# Side chains at the interface of a minibinder and a four helix bundle protein

A lone tryptophan marks one end of the binding site on this target, a four helix bundle protein from Planctomycetota. The rest of the site is mostly helical and mixes nonpolar side chains with charged ones. All structures and outcomes described here were computed, and none was measured.

Target sequence: MVKSHEELEVWQKAIDLVDSAYGIAVGLPDQERFGLISQLQRAAVSVPANIAEGAGRDSTKEFLRHLSIARGSLAEVSTFFVIIERRGYASPETLNAARALLDQVGRLLSGLQRYLRKKLDKA

Starting minibinder, 65 residues: MPIKDKFREAMKMGVPKDILVLVLKYGADKIPTYKQMQKFLKWLIKNPGATREEVKKEMERVARS

Predicted starting complex, target first:
């Protein structure tokens, strides 16, 4: 599991985002099953998976590498929310809640990345 | 119960980190629906000592149901 309170907090919020993404996918039409549904769910789960994998590494450099992957996946989720909004697949209320989780994960991830970069610079 | 709460409960029951990562990555491909993920996580909470092979097998069983 993650080593610190901050690592656990970002991971738990990323799990909240996964729950939200899966919930949004329920409302998408079946024609999106192998497109938008699959892509959204895959991108969303990549976020906490990479945080946990990175936290398990012995190297700060490897941890940062996994967090970079997690951030890329977070950007993909953001894009899918825009697409879902423009297609009218989910209510503004649902998307606003999901975006709030996405923003919170982003802020927590940035803080952790900044901390680790400073740690690496002093090594 | 939301899948976020089931993930938290699985952690509390002692499910190892590598199993949780497996569920996230492998489960997205095998258990694509919210209901299926809820069903699988319910099983995992009751089976916190399950091996990777048992976890994969149960995910595939849930996907067929």
């Amino acid at each position: 599991m993650v080593k610190s309170h901050e690592e656990l907090e970002v991971w738990q919020k990323a799990i909240d985002l996964v729950d939200s993404a899966y919930g949004i996918a329920v409302g998408l039409p079946d024609q999106e099953r192998f497109g938008l549904i699959s892509q959204l769910q895959r991108a969303a789960v990549s976020v906490p998976a990479n945080i946990a994998e990175g936290a398990g590494r012995d190297s700060t450099k490897e941890f940062l590498r996994h967090l970079s992957i997690a951030r890329g996946s977070l950007a993909e989720v953001s894009t899918f929310f825009v697409i879902i909004e423009r297609r009218g697949y989910a209510s503004p209320e649902t998307l606003n809640a999901a975006r709030a989780l996405l923003d919170q994960v982003g802020r927590l991830l940035s803080g952790l990345q900044r901390y680790l970069r400073k740690k690496l610079d002093k090594a | 119960m939301p899948i976020k709460d089931k993930f938290r409960e699985a952690m509390k029951m002692g499910v190892p980190k590598d199993i949780l990562v497996l569920v996230l990555k492998y489960g997205a491909d095998k258990i694509p629906t919210y209901k299926q993920m809820q069903k699988f996580l319910k099983w995992l909470i009751k089976n916190p000592g399950a091996t990777r092979e048992e976890v994969k097998k149960e995910m595939e069983r849930v996907a067929r149901s």

In the starting model, the binder's first helix lay along the target from Trp11 to Tyr22. Its second helix covered the target's Arg42 to Glu53, the following loop touched target Gln41, and its third helix rested near target Tyr22. Each design below carried one mutation of the running best, the top-ranked binder up to that point, which at first was the starting sequence.

## Leu24→Phe

In the Leu24→Phe variant, predicted recognition of the target was far poorer than in the running best. Leu24, in the binder's second helix, had nestled against target Ile15, Val45, Pro48 and Ala49. With phenylalanine, the binder could not be placed reliably. Both side chains are nonpolar, so the ring's bulk or shape was the likely problem.

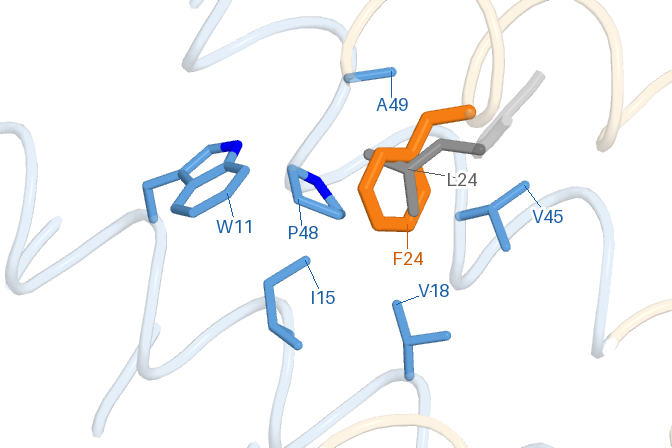
Leu24→Phe near target Ile15, Val45, Pro48 and Ala49, with the old side chain gray, the new one orange and target residues blue. Here and below, any dashes link polar atoms that lie close in one sampled model; the text follows the consensus of the predictions, so the two can differ.

## Lys4→Phe

The Lys4→Phe design was predicted to bind much more weakly than the running best. Lys4, in the binder's first helix, had rested against target Asp16 and Asp19, and the variant had no dependable binding geometry. A positive side chain suits such acidic neighbours, which probably made an uncharged ring a poor substitute.

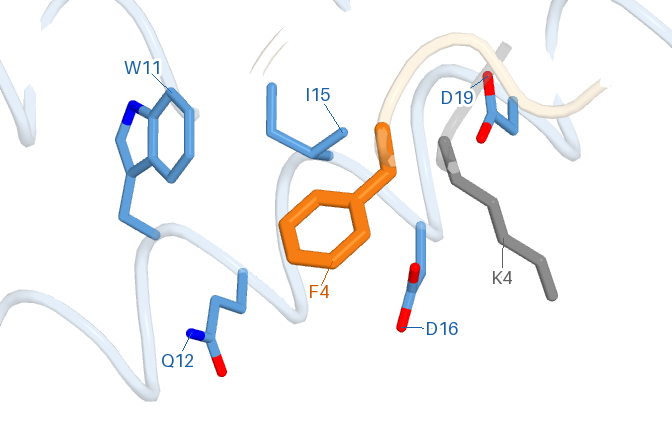
Lys4→Phe with target Ile15, Asp16 and Asp19.

## Lys4→Tyr

The computed outcome for Lys4→Tyr, set against the running best, was a large loss. Again the complex was too uncertain to interpret. Tyrosine's hydroxyl can donate a hydrogen bond to a carboxylate, but that apparently could not replace lysine's charge and flexibility beside target Asp16 and Asp19. Lys4 stayed.

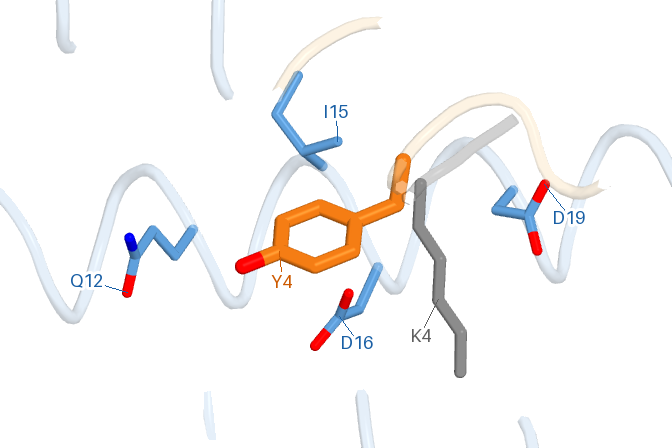
Lys4→Tyr with target Gln12, Ile15, Asp16 and Asp19.

## Lys17→Met

As a variant of the running best, Lys17→Met was predicted to be a far stronger binder. Lys17, in the binder's second helix, had touched target Met1 and Ala52. Methionine kept Ala52 and exchanged Met1 for Val2 and Trp11, while binder Leu24 lost touch with target Ala49. A flexible, uncharged side chain probably suited this nonpolar corner because it could cover the tryptophan without burying a charge. Met17 was carried forward.

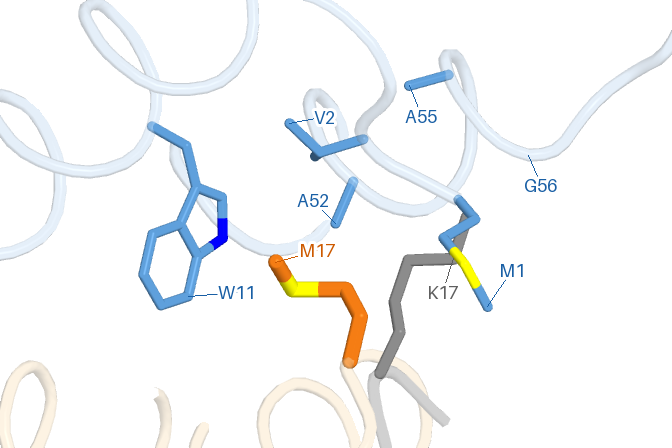
Lys17→Met with target Met1, Val2, Trp11 and Ala52.

## Leu24→Val

With Leu24→Val, modelled recognition was much poorer than in the running best. Leucine had reached target Ile15, Val45 and Pro48, whereas valine reached only Val45. Binder Met17 also parted from target Ala52, and binder Val21 from target Glu53. Taken with the phenylalanine result, this suggested a narrow tolerance for size and shape.

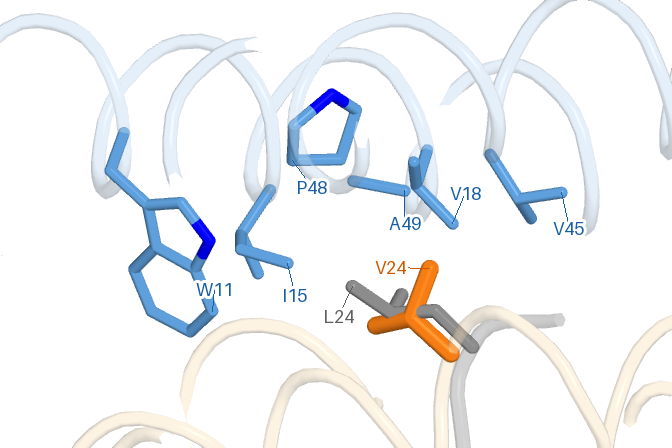
Leu24→Val with target Ile15, Val45 and Pro48.

## Met11→Ala

The Met11→Ala design was expected to bind far more weakly than the running best. Met11, in the binder's first helix, had lain against target Leu8 and Trp11, but alanine made no lasting contact. Its methyl group was presumably too short to cover that surface.

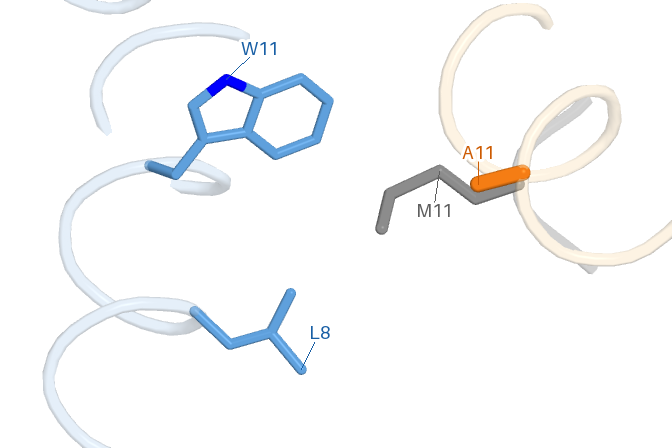
Met11→Ala with target Leu8 and Trp11.

## Met11→Glu

For Met11→Glu, the predicted outcome against the running best was roughly a wash. Glutamate only grazed target Leu8, Trp11 and Gln12, so the contacts did not fully explain the tolerance. Since glutamate is close to methionine in length and alanine is not, reach may have mattered more than polarity. Met11 was retained.

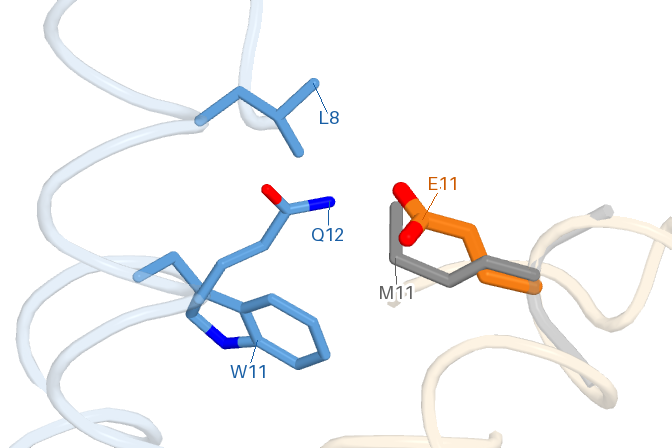
Met11→Glu with target Leu8, Trp11 and Gln12.

## Pro32→Asn

Pro32→Asn gave a much weaker predicted binder than the running best. In the binder's loop between its second and third helices, both residues made a backbone hydrogen bond to target Gln41, so the contacts left the loss unexplained. A polar side chain may have been unwelcome here.

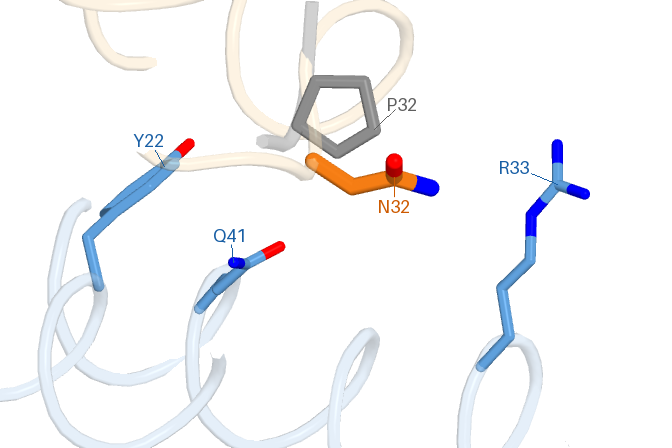
Pro32→Asn with target Tyr22, Arg33 and Gln41.

## Met37→Val

In the Met37→Val variant, computed recognition fell far below that of the running best. Met37, in the binder's third helix, had pressed against target Tyr22, which valine scarcely reached. Binder Leu24 regained target Ala49, but this did not compensate. Methionine's length probably let it lie along the aromatic ring in a way that a short, branched side chain could not.

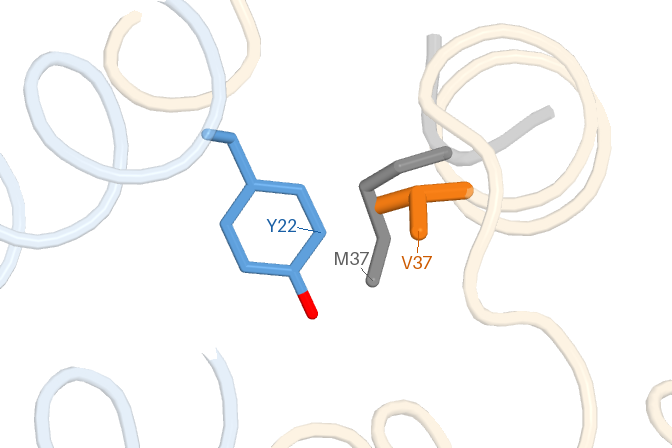
Met37→Val with target Tyr22.

## Ile3→Val

The Ile3→Val design was predicted to bind far more weakly than the running best. Ile3, in the binder's first helix, had leaned on target Asp19 and Tyr22, with a hydrogen bond from its backbone to Asp19. No trustworthy arrangement emerged for the variant. Valine is only one carbon smaller, which suggested that this spot needed the full reach of the side chain.

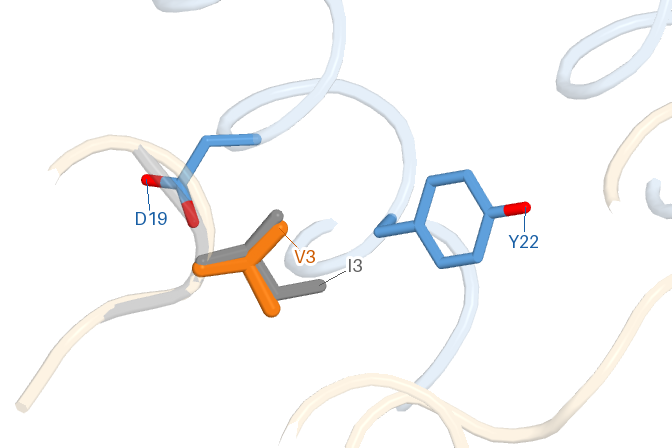
Ile3→Val, laid onto the earlier design's pose, with target Asp19 and Tyr22.

## Leu24→Phe alongside Met17

The modelled outcome for Leu24→Phe, now made in the running best carrying Met17, was again a large loss. Leucine's fit against target Ile15, Val45 and Pro48 gave way to an uncertain complex. A better residue elsewhere on the helix had apparently made no room for the ring, and Leu24 stayed.

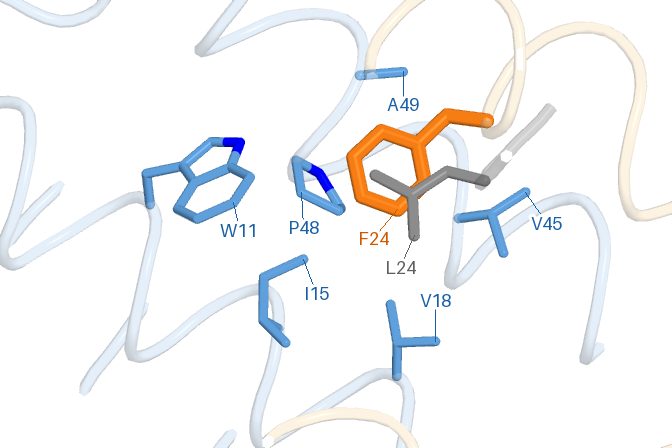
Leu24→Phe with target Ile15, Val18, Val45 and Pro48.

## Lys25→Arg

As a variant of the running best, Lys25→Arg was a stronger predicted binder. Both residues, in the binder's second helix, lay against target Ala49 and formed a salt bridge with target Glu53, so the contacts alone did not distinguish them. Arginine's broad guanidinium group may have offered better hydrogen-bonding geometry than lysine's amine. Arg25 joined Met17 in the running best.

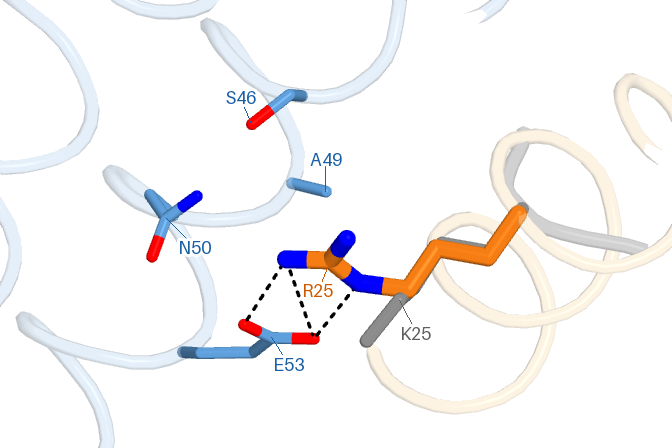
Lys25→Arg with target Ser46, Ala49, Asn50 and Glu53.

## Arg8→Tyr

With Arg8→Tyr, predicted recognition was poorer than in the running best. Arg8, in the binder's first helix, had formed a salt bridge with target Asp16. Tyrosine hydrogen-bonded to Asp16 and to the backbone of target Gln12, and it rested against Gln12 and Ile15. The charge pair was apparently worth more than this wider set of neutral contacts, and Arg8 was kept.

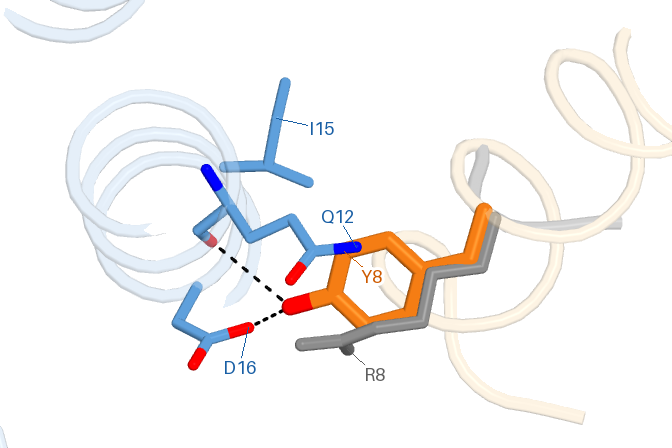
Arg8→Tyr with target Gln12, Ile15 and Asp16.

## Ala28→Asp

The Ala28→Asp design was computed to bind much more weakly than the running best. Ala28, in the binder's second helix, had sat against target Arg42. Aspartate merely brushed that arginine, and binder Asp29 lost its salt bridge to it. Binder Leu20 also separated from target Trp11, and binder Val21 from target Ala49. A larger, charged group at this close approach probably displaced the helix.

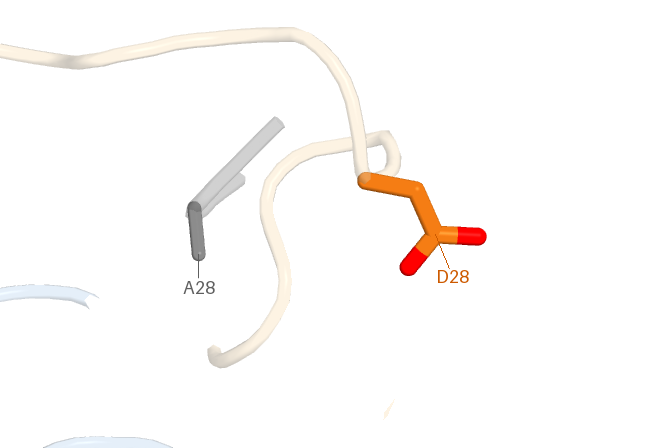
Ala28→Asp, with the old binder laid onto the new pose.

## Pro32→Leu

The predicted outcome for Pro32→Leu, compared with the running best, was a gain. Leucine preserved the loop's backbone hydrogen bond to target Gln41, but not the contact that proline by then made with target Tyr22. No new contact accounted for the improvement. The contrast with the similarly sized asparagine suggested a preference for nonpolar side chains. Leu32 was carried forward with Met17 and Arg25.

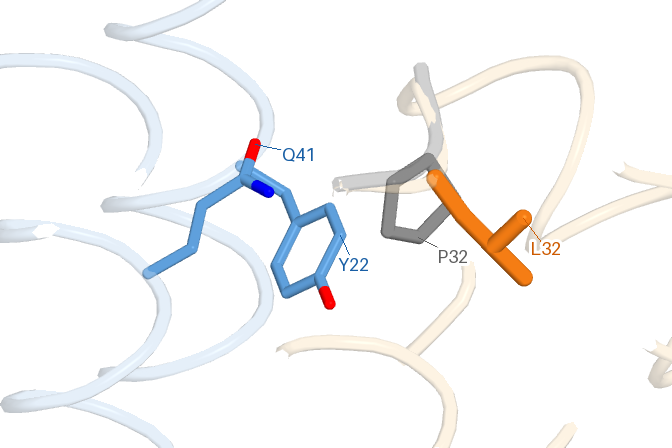
Pro32→Leu with target Tyr22 and Gln41.

## Asp29→Gln

Asp29→Gln was modelled as about as effective a binder as the running best. Asp29, late in the binder's second helix, had formed a salt bridge with target Arg42. Glutamine found no stable partner, although binder Ala28 gained contact with target Gln41. That contact may have compensated, or the bridge may have contributed little, as is common for charge pairs exposed to water. Asp29 stayed.

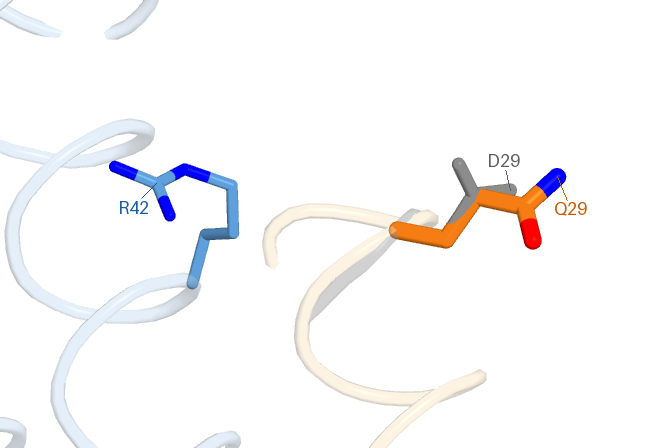
Asp29→Gln with target Arg42.

## Arg25→Asn

In the Arg25→Asn variant, predicted recognition was about equal to that of the running best. Asparagine gave up target Ala49 and the salt bridge to Glu53, and instead hydrogen-bonded to target Arg42 through both backbone and side chain. Binder Leu24 lost contact with target Val18. One polar attachment seemed able to replace another, and Arg25 was retained.

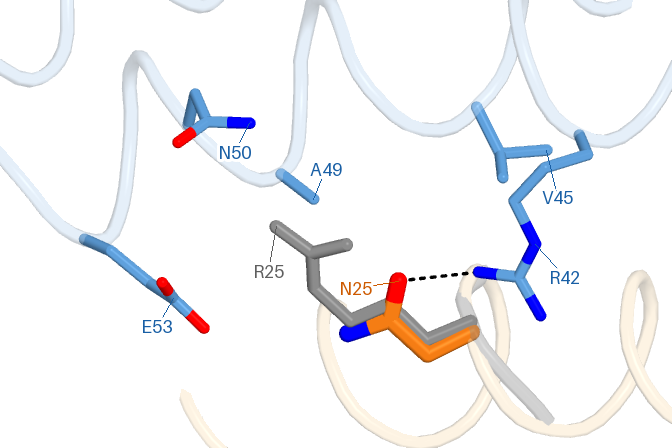
Arg25→Asn with target Arg42, Ala49 and Glu53.

## Ile3→Leu

The Ile3→Leu design was expected to bind about as strongly as the running best. Leucine kept the backbone hydrogen bond to target Asp19 and the packing against Asp19 and Tyr22, though binder Leu24 slipped away from target Val18. Given the valine result, size probably mattered more here than where the side chain branched. Ile3 stayed.

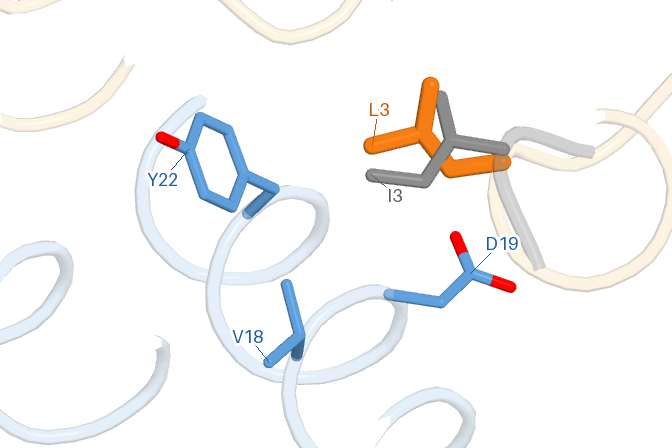
Ile3→Leu with target Val18, Asp19 and Tyr22.

## The design with Lys17→Met, Lys25→Arg and Pro32→Leu

The best design overall combined Lys17→Met, Lys25→Arg and Pro32→Leu. It ranked far above the start in predicted binding, and its interface was modelled with confidence.

Its sequence: MPIKDKFREAMKMGVPMDILVLVLRYGADKILTYKQMQKFLKWLIKNPGATREEVKKEMERVARS

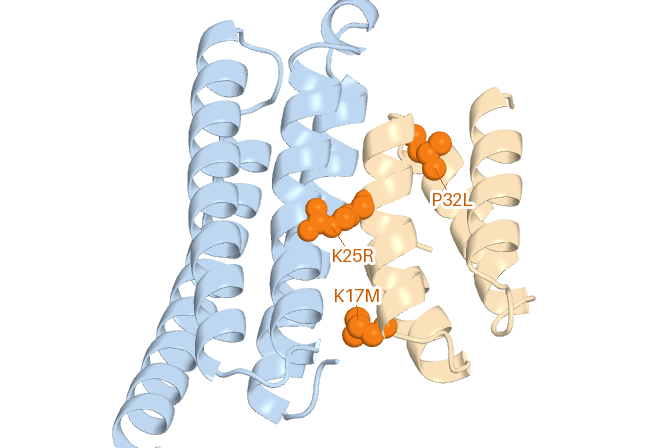
The whole complex, with the target pale blue, the binder pale orange, and the binder's Met17, Arg25 and Leu32 side chains as orange spheres.

## What this target wants from a binder

The predictions favored nonpolar side chains of well-matched size. These were methionine at binder position 17 beside target Trp11, leucine at 24 against target Ile15, Val45 and Pro48, and, around target Tyr22, isoleucine or leucine at 3 and methionine at 37. Position 11 seemed to need length, supplied by either methionine or glutamate, and loop position 32 did best with leucine. Binder Phe7, Leu20, Val21, Ile31 and Tyr34 also lined the interface, but their preferences were not tested.

Among polar contacts, the predictions favored lysine at binder position 4 and arginine at 8, facing the target's acidic Asp16 and Asp19. At 25, arginine outranked lysine and asparagine roughly matched arginine, while 29 accepted glutamine in place of its salt-bridging aspartate.

The models argued against aromatic rings at binder positions 4, 8 and 24, shortened side chains at 3, 11, 24 and 37, lysine at 17, asparagine at 32, and aspartate in place of the small alanine at 28.